# Changing a minibinder against a cyanobacterial DUF3038 protein

The target was a DUF3038 domain-containing protein from Cyanobacteriota: MLSEQDLQELESTLLPALERHHLRLLAHSLRCLQQAAQGSTAMPAQEGLMTWAQQQPNLAVDPTFIPVLVEQLAKAAVQLEAIGVDAGKAPLALEISDLVRWGQQQADQRIGDTLKPPEH

Starting minibinder: FRKRLMELFKRLFRVMEELESDEDIEELIEILEEIVEEIKKNKVDERWEAFTEFIELIIEELKEILERGEDDIEKVKELISFVLFYYIFLILN

Computed backbone of the complex, before any changes:
């Protein structure tokens, strides 16, 4: 999943707590999607995500939450595709630093929009 | 600890799926508070402590929804789904 270096990079952000947690969830999602893709550049389809989830030891024993995991990973994939377009990268080629930069941009845009002169 | 926590998250999931009313939102808040207490009582590690911080933020959002009196079932389900997603990541590691 996330390495200690990945976690350190995420924790070094100056984001509000809620945004930081959302960014952490998105980073985890990226690692899961990369693992499910098994080195492919293609985003895994929902069936591939289901298969991957069923192979995870703790989820294989009790599959209660597998549908939630797969649904949330699919939503994260859509978000990562959008971030990839913005960064000029394939979504599975994104790095944690790309996510941190995107997260800071989102927070800055919200502040900037509030303080912007009347141009909207 | 793990058995009790799993039971609490399964209750959370069930109430979310059958969410209809403000009384259900109040039950979700109660379950989330029990989860936070259980995690804090057992002092597991920093990852679980960060999770309690997140859960507490979600509880505040749910209370705000109740105070506004808006019937925002989809937002509540979205918030609970994030909590479940976070929990899943913790048990995967």
């Amino acid at each position: 999943m996330l390495s200690e270096q990945d976690l350190q990079e995420l924790e070094s952000t100056l984001l509000p707590a809620l945004e930081r947690h959302h960014l952490r969830l998105l980073a985890h999602s990226l690692r899961c999607l990369q693992q499910a893709a098994q080195g492919s550049t293609a985003m895994p389809a929902q069936e591939g995500l289901m298969t991957w989830a069923q192979q995870q030891p703790n989820l294989a024993v009790d599959p209660t939450f597998i549908p939630v995991l797969v649904e949330q990973l699919a939503k994260a994939a859509v978000q990562l595709e959008a971030i990839g377009v913005d960064a000029g990268k394939a979504p599975l080629a994104l790095e944690i630093s790309d996510l941190v930069r995107w997260g800071q941009q989102q927070a800055d845009q919200r502040i900037g929009d509030t303080l912007k002169p009347p141009e909207h | 600890f793990r058995k009790r926590l799993m039971e609490l998250f399964k209750r959370l999931f069930r109430v979310m799926e059958e969410l209809e009313s403000d009384e259900d939102i109040e039950e979700l808040i109660e379950i989330l508070e029990e989860i936070v207490e259980e995690i804090k009582k057992n002092k597991v590690d920093e990852r679980w402590e960060a999770f309690t911080e997140f859960i507490e933020l979600i509880i505040e959002e749910l209370k705000e929804i109740l105070e506004r009196g808006e019937d925002d079932i989809e937002k509540v389900k979205e918030l609970i789904s994030f909590v479940l997603f976070y929990y899943i990541f913790l048990i995967l590691n």

All structures and binding outcomes here were predicted by computation, not measured.

## 1. F13Y + L57K + Y87R

The binder's Phe13 (helix 1) lay against target Thr64, Phe65 and Val68, its Leu57 (helix 3) against target Ala17 and Leu18, and its Tyr87 (helix 4) against target Phe65. This candidate came out behind the start in the prediction.

Tyr13 kept the same partners and Arg87 formed a salt bridge with target Asp62, but Lys57 only grazed leucine's patch. Trading hydrophobic contacts for charges may have been the cost.

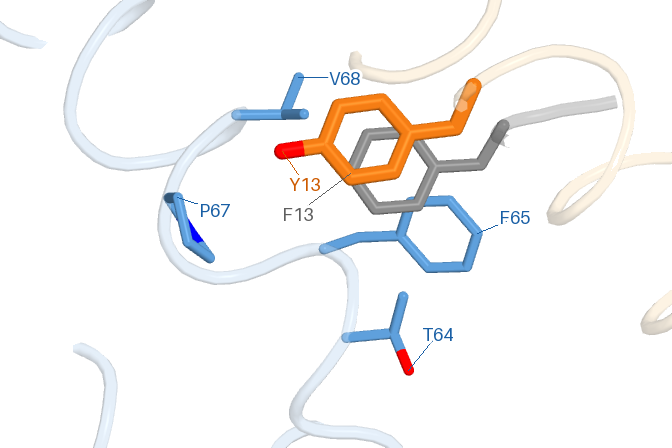
F13Y beside target Thr64, Phe65 and Val68, with the old side chain gray, the new one orange and target residues blue. In every panel, a dashed line is a polar contact in that particular model; the text follows the consensus of the predictions, so the two can differ.

## 2. F13M + E53L + F85G

Besides Phe13, this candidate replaced the binder's Glu53 (helix 3), hydrogen-bonded to target His21, and its Phe85 (helix 4), seated against target Leu69, Gln72 and Leu73. The calculation disfavored it.

Met13 retained only target Phe65, Leu53 had no lasting partner, and Gly85 hardly reached the target. Glycine removes packing surface and tends to weaken helices, so it plausibly contributed.

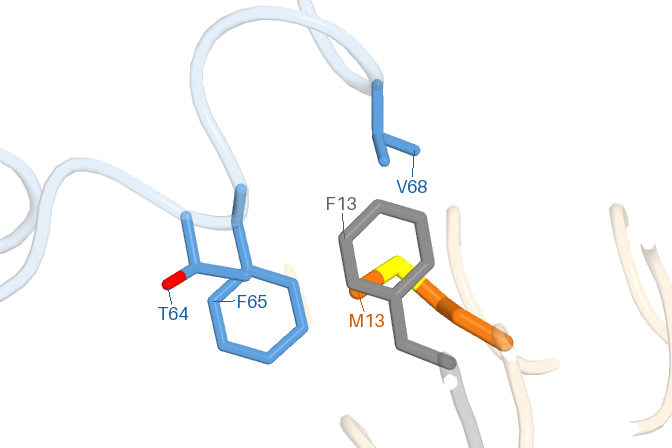
F13M near target Thr64, Phe65 and Val68.

## 3. L62V + I73E + L84I

Binder Leu62 (helix 3) and Ile73 (helix 4) had no regular target partners, while Leu84 (helix 4) rested on target Phe65 and Val68. The prediction was about level, so the start remained the best design so far.

Ile84 touched the same residues, suggesting that either aliphatic shape suited this patch.

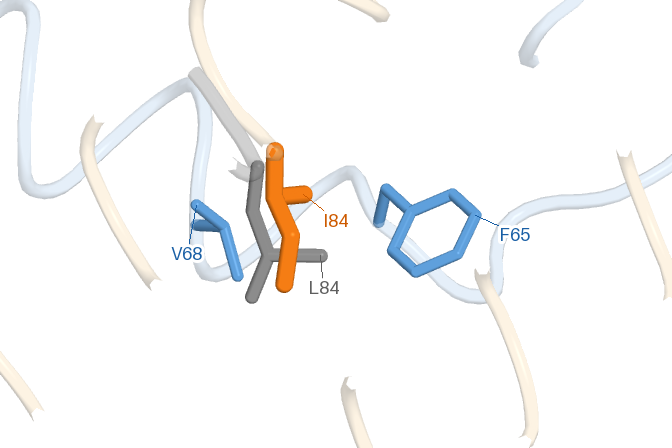
L84I against target Phe65 and Val68.

## 4. F9Y + F54L + I88N

Binder Phe9 (helix 1) grazed target Phe65, Phe54 (helix 3) covered target Leu18, His21 and His22, and Ile88 (helix 4) nestled among target Leu59, Phe65, Val68 and Leu69. The changes were disfavored by the calculation.

Tyr9 settled onto target Phe65, but Leu54 kept only target His21 and Asn88 only target Leu69. A polar amide probably suited that greasy cluster poorly, and losing the ring at 54 may also have mattered.

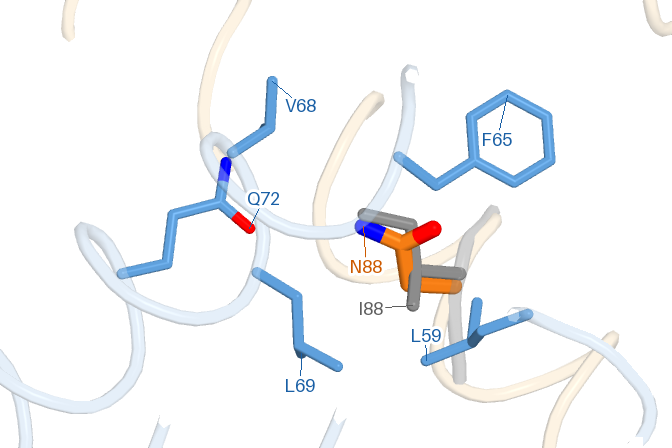
I88N among target Leu59, Phe65, Val68 and Leu69.

## 5. Y87P + I88L + L92K

Near the end of binder helix 4, Tyr87 and Ile88 met the cluster around target Phe65, and Leu92 touched target Met1, Gln56 and Leu59. The prediction put this candidate behind.

Pro87 lost contact, Leu88 no longer packed against target Phe65 or Val68, and Lys92 retained only target Met1. Helix distortion by proline and thinner hydrophobic coverage were both plausible causes.

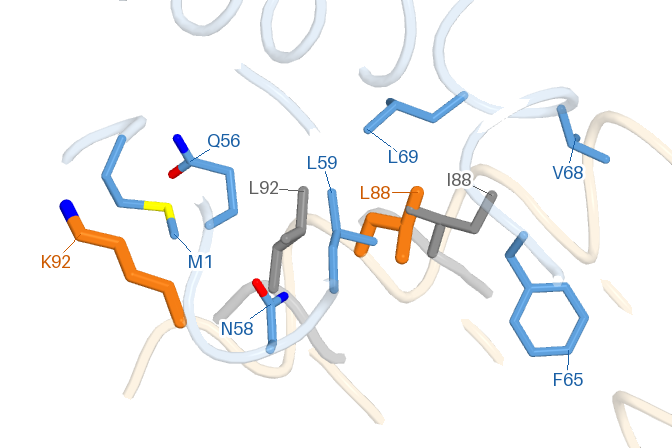
I88L + L92K with target Met1, Gln56, Leu59, Phe65 and Leu69.

## 6. M6R + Y87V + F89T

Binder Met6 (helix 1) brushed target Asp62 and Phe65, Tyr87 leaned on target Phe65, and Phe89 (helix 4) met target Leu25, His28 and Cys32. The calculation showed no clear preference, and the start was kept.

Arg6 formed a salt bridge with target Asp62, Val87 lost contact, and Thr89 held only target His28. The new charge pair may have offset the lost packing.

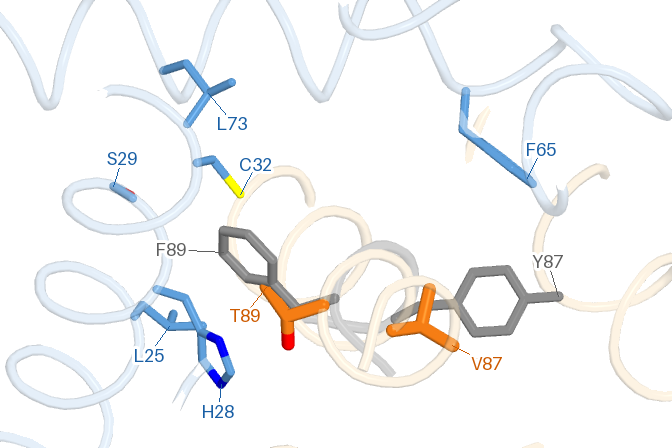
F89T + Y87V near target Leu25, His28, Cys32 and Phe65.

## 7. S81G + F85L + I91L

On binder helix 4, Ser81 skimmed target Val68 and Gln72, Phe85 met target Leu69, Gln72 and Leu73, and Ile91 made a backbone hydrogen bond with target Asn58. This candidate came out ahead in the prediction and became the best design so far.

Leu85 packed only against target Gln72, which Gly81 grazed, and Leu91 preserved the backbone bond. Binder Phe82 gained target Leu25 and Phe89 gained target Ser29, although Phe13 lost target Thr64 and Phe65. Smaller side chains perhaps let the helix settle differently, but no single change could be credited.

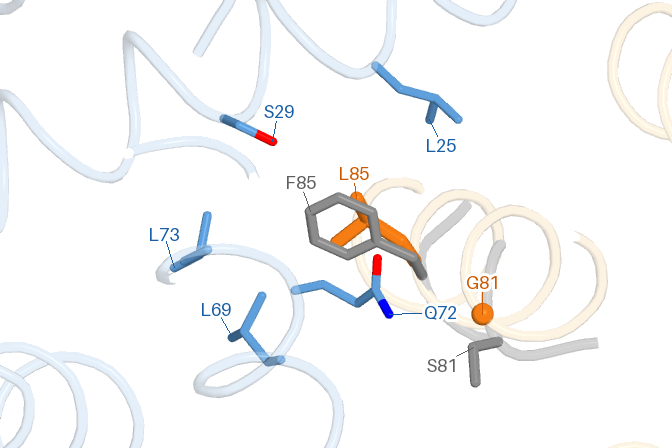
F85L + S81G near target Leu25, Leu69, Gln72 and Leu73.

## 8. L57F + F89L

In candidate 7, Leu57 touched target Ala17 and Leu18, and Phe89 touched target Leu25, His28, Ser29 and Cys32. Swapping their side chains left the prediction about even, and neither change was kept.

Phe57 covered the same patch, while Leu89 retained only target His28. Contacts regained elsewhere, including binder Tyr86's hydrogen bond to target His21, may have compensated.

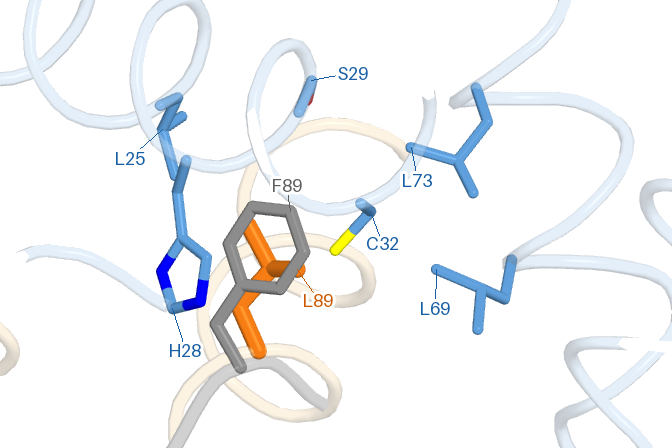
F89L beside target Leu25, His28, Ser29 and Cys32.

## 9. K10L + A50L + L91T

Binder Lys10 (helix 1) formed a salt bridge with target Asp62 and lay along target Thr64 and Phe65. Ala50 (helix 3) grazed target His21, and Leu91 had its backbone bond with target Asn58. The candidate roughly tied in the calculation and was not adopted.

Leu10 packed against lysine's former partners, while Leu50 and Thr91 made only glancing contacts. Nonpolar packing may have substituted for the salt bridge.

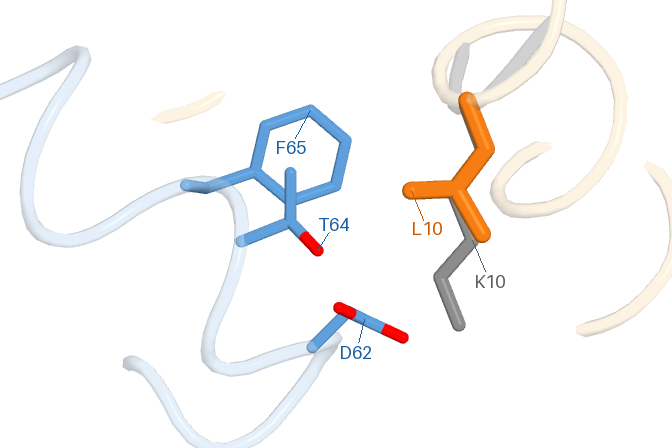
K10L against target Asp62, Thr64 and Phe65.

## 10. F9L + E53L + I58F

Binder Phe9 now rested on target Phe65, Glu53 bonded to target His21, and Ile58 (helix 3) just reached target Leu18. The calculation disfavored this combination.

Leu9 kept its partner and Phe58 pressed against target Leu18, but Leu53 lost the hydrogen bond. Binder Phe54 also lost target Leu18, so the new ring may have displaced a useful neighbor.

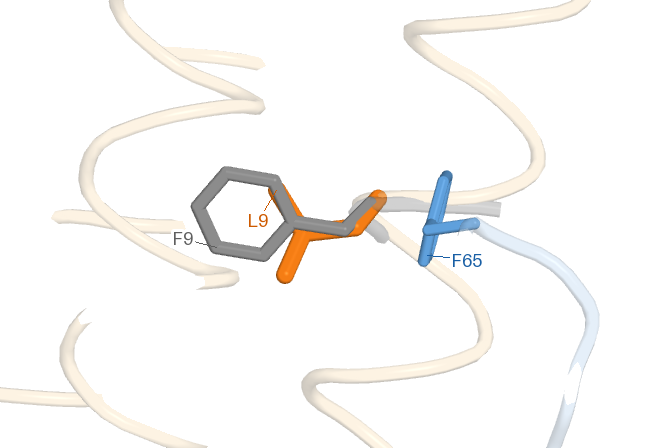
F9L next to target Phe65.

## 11. Y86T + I88D + F89K

On binder helix 4, Tyr86 hydrogen-bonded to target Arg24 and touched target Leu25, Ile88 filled the cluster around target Phe65, and Phe89 lay by target Leu25 and His28. This candidate came out far behind in the prediction.

It could not be placed reliably on the target, so its contacts were unknown. Putting charges into largely hydrophobic sites was a likely cause, since burial strips away the water that stabilizes them.

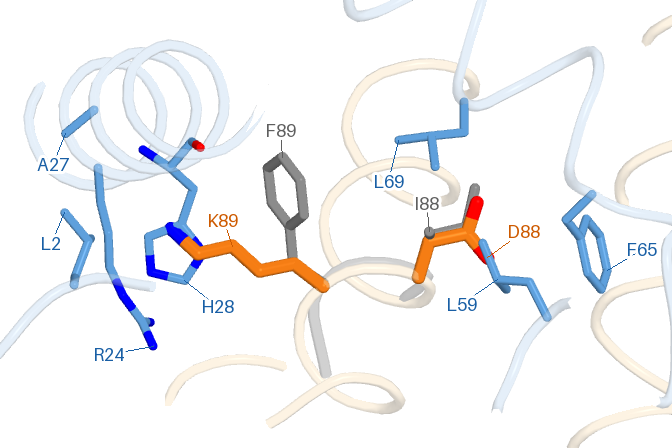
F89K + I88D laid onto the earlier design's pose, near target His28, Leu59, Phe65 and Leu69.

## 12. E53M + L57P + L84A

Binder Glu53 bonded to target His21, Leu57 covered target Ala17 and Leu18, and Leu84 covered target Phe65 and Val68. The changes were strongly disfavored by the calculation.

Neither Met53 nor Pro57 held a contact, and Ala84 merely brushed target Val68. Proline probably disturbed helix 3, while alanine left helix 4 with less packing surface.

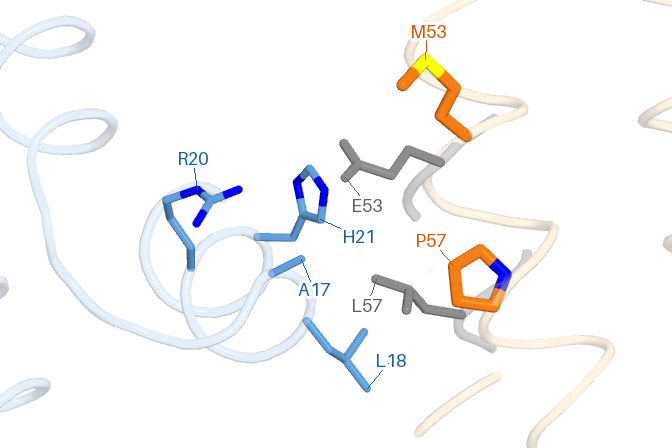
L57P + E53M near target Ala17, Leu18, Arg20 and His21.

## 13. F54W + F89A

The binder's Phe54 sat against target Leu18, His21 and Leu25, and its Phe89 against target Leu25, His28, Ser29 and Cys32. The prediction placed this pair far behind.

Trp54 touched target Leu18, His21 and His22, and Ala89 only target His28. Threonine and leucine at 89 had similarly reduced contacts in candidates that tied, so contacts alone did not explain the large drop. Tryptophan's bulk, alanine's smallness or both could have mattered.

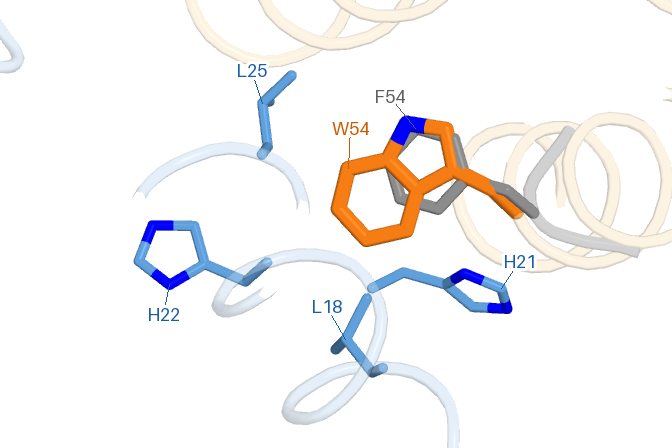
F54W against target Leu18, His21, His22 and Leu25.

## 14. M6R + F54I

Binder Met6 lightly touched target Asp62, while Phe54 spanned target Leu18, His21 and Leu25. This candidate fell behind in the prediction.

Arg6 again paired with target Asp62, but Ile54 retained only target His21. Since Arg6 had appeared in a tied candidate, losing the broad aromatic face at 54 seemed the likelier cause.

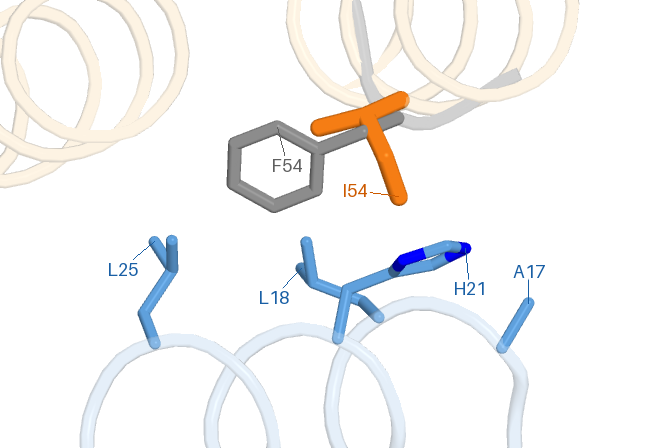
F54I near target Leu18, His21 and Leu25.

## 15. E53D + E61I

On binder helix 3, Glu53 bonded to target His21 and Glu61 leaned on target Leu18. The calculation was essentially indifferent, and candidate 7 stayed.

Ile61 kept its partner, whereas the shorter Asp53 lost the hydrogen bond. That bond therefore looked dispensable.

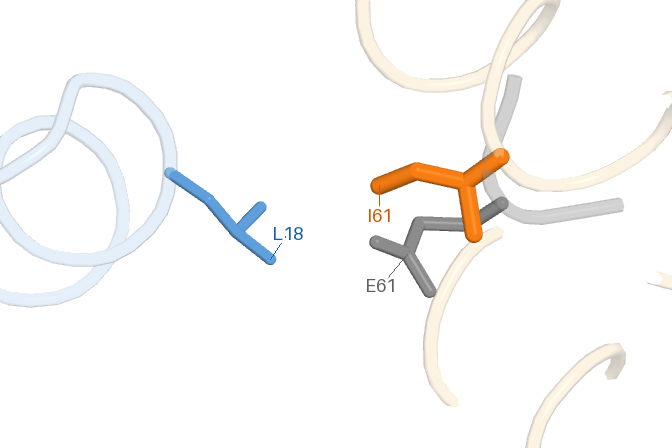
E61I beside target Leu18.

## 16. F13A + F54N

Binder Phe13 touched target Val68, and Phe54 covered target Leu18, His21 and Leu25. Removing both rings was disfavored by the calculation.

Ala13 had no stable contact. Asn54 hydrogen-bonded to target His21 but lost the leucines, suggesting that a polar bond could not make up for the missing hydrophobic surface.

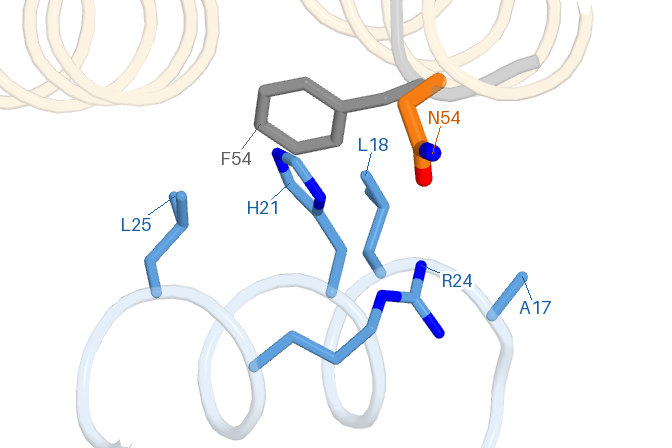
F54N near target Leu18, His21 and Leu25.

## 17. E53K + L85K + L91F

Binder Glu53 bonded to target His21, Leu85 touched target Gln72, and Leu91 made the backbone bond with target Asn58. In the prediction, the candidate came out behind.

Lys53 lost contact, Lys85 and Phe91 kept their partners, and binder Phe89 slipped off target Cys32. These modest shifts left the cause unclear, though lysine may have suited the nonpolar surroundings of position 85 poorly.

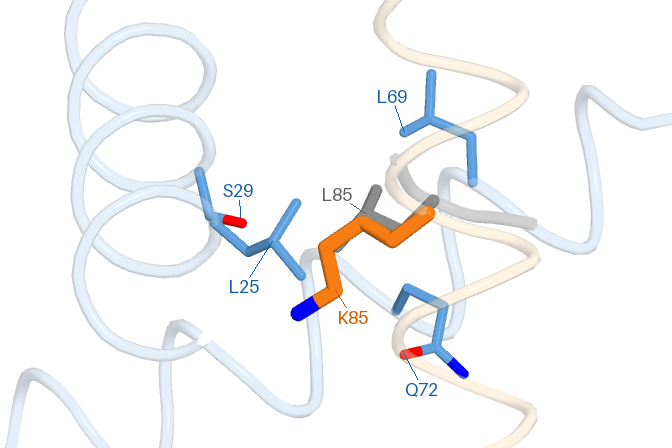
L85K among target Leu25, Ser29, Leu69 and Gln72.

## 18. M6K + F13V + F82Q

Binder Met6 grazed target Asp62, Phe13 touched target Val68, and Phe82 (helix 4) lay on target His22 and Leu25. The calculation favored this candidate, making it the best design so far.

Lys6 formed a salt bridge with target Asp62 and packed against target Phe65. Val13 reached target Phe65 and Val68, and Gln82 hydrogen-bonded to target His22. Better polar pairing around the hydrophobic center plausibly helped, although the changes were not tested separately.

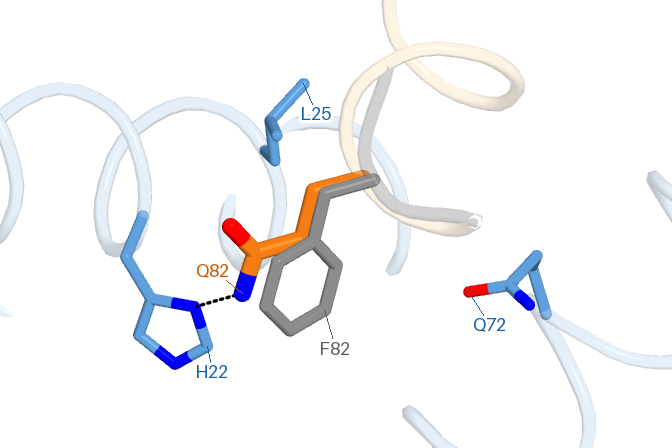
F82Q near target His22, Leu25 and Gln72.

## 19. M16R + E67R

In candidate 18, neither Met16 (helix 1) nor Glu67 (helix 3) consistently touched the target. The pair of changes came out ahead in the prediction and was kept.

Arg16 formed a salt bridge with target Glu71, despite lying near the like-charged target Lys75. Arg67 still had no target partner, and packing shifted along helix 4. The bridge was a plausible contributor, but an indirect effect of E67R could not be excluded.

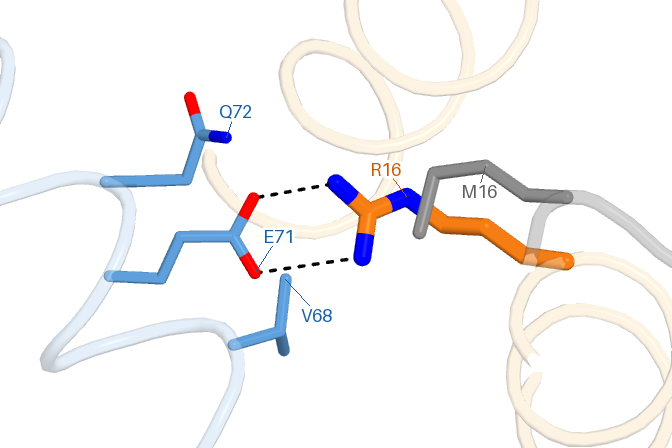
M16R near target Val68, Glu71 and Gln72.

## The resulting design

Candidate 19 was the overall best, far ahead of the start in the prediction. It carried M6K + F13V + M16R + E67R + S81G + F82Q + F85L + I91L.

Final sequence: FRKRLKELFKRLVRVREELESDEDIEELIEILEEIVEEIKKNKVDERWEAFTEFIELIIEELKEILRRGEDDIEKVKELIGQVLLYYIFLLLN

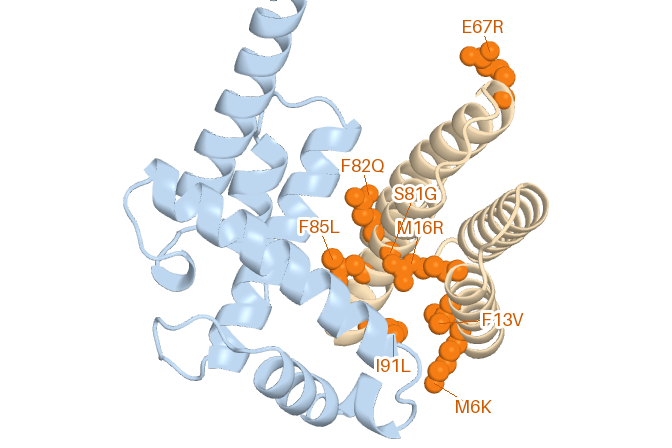
The final complex, with the target pale blue, the binder pale orange and side chains that differ from the start as orange spheres.

## What this target wants from a binder

Because changes always came in groups, preferences at single positions remained inferences. The predictions favored a hydrophobic center: binder Phe54 over target Leu18, His21 and Leu25, leucine or phenylalanine at 57 over target Ala17 and Leu18, and an aliphatic 84 with Ile88 around target Phe65. Binder Tyr86, Phe89 and Leu92 extended that surface, while the smaller Val13, Gly81 and Leu85 appeared in favored combinations.

Around it, the predictions favored complementary polar groups: binder Lys6 at target Asp62, Arg16 at target Glu71, and Gln82 at target His22. They disfavored every candidate that replaced binder Phe54 or Ile88, put proline in an interface helix, introduced charge at 57, 85 or 89, or cut 13, 84 or 89 down to alanine.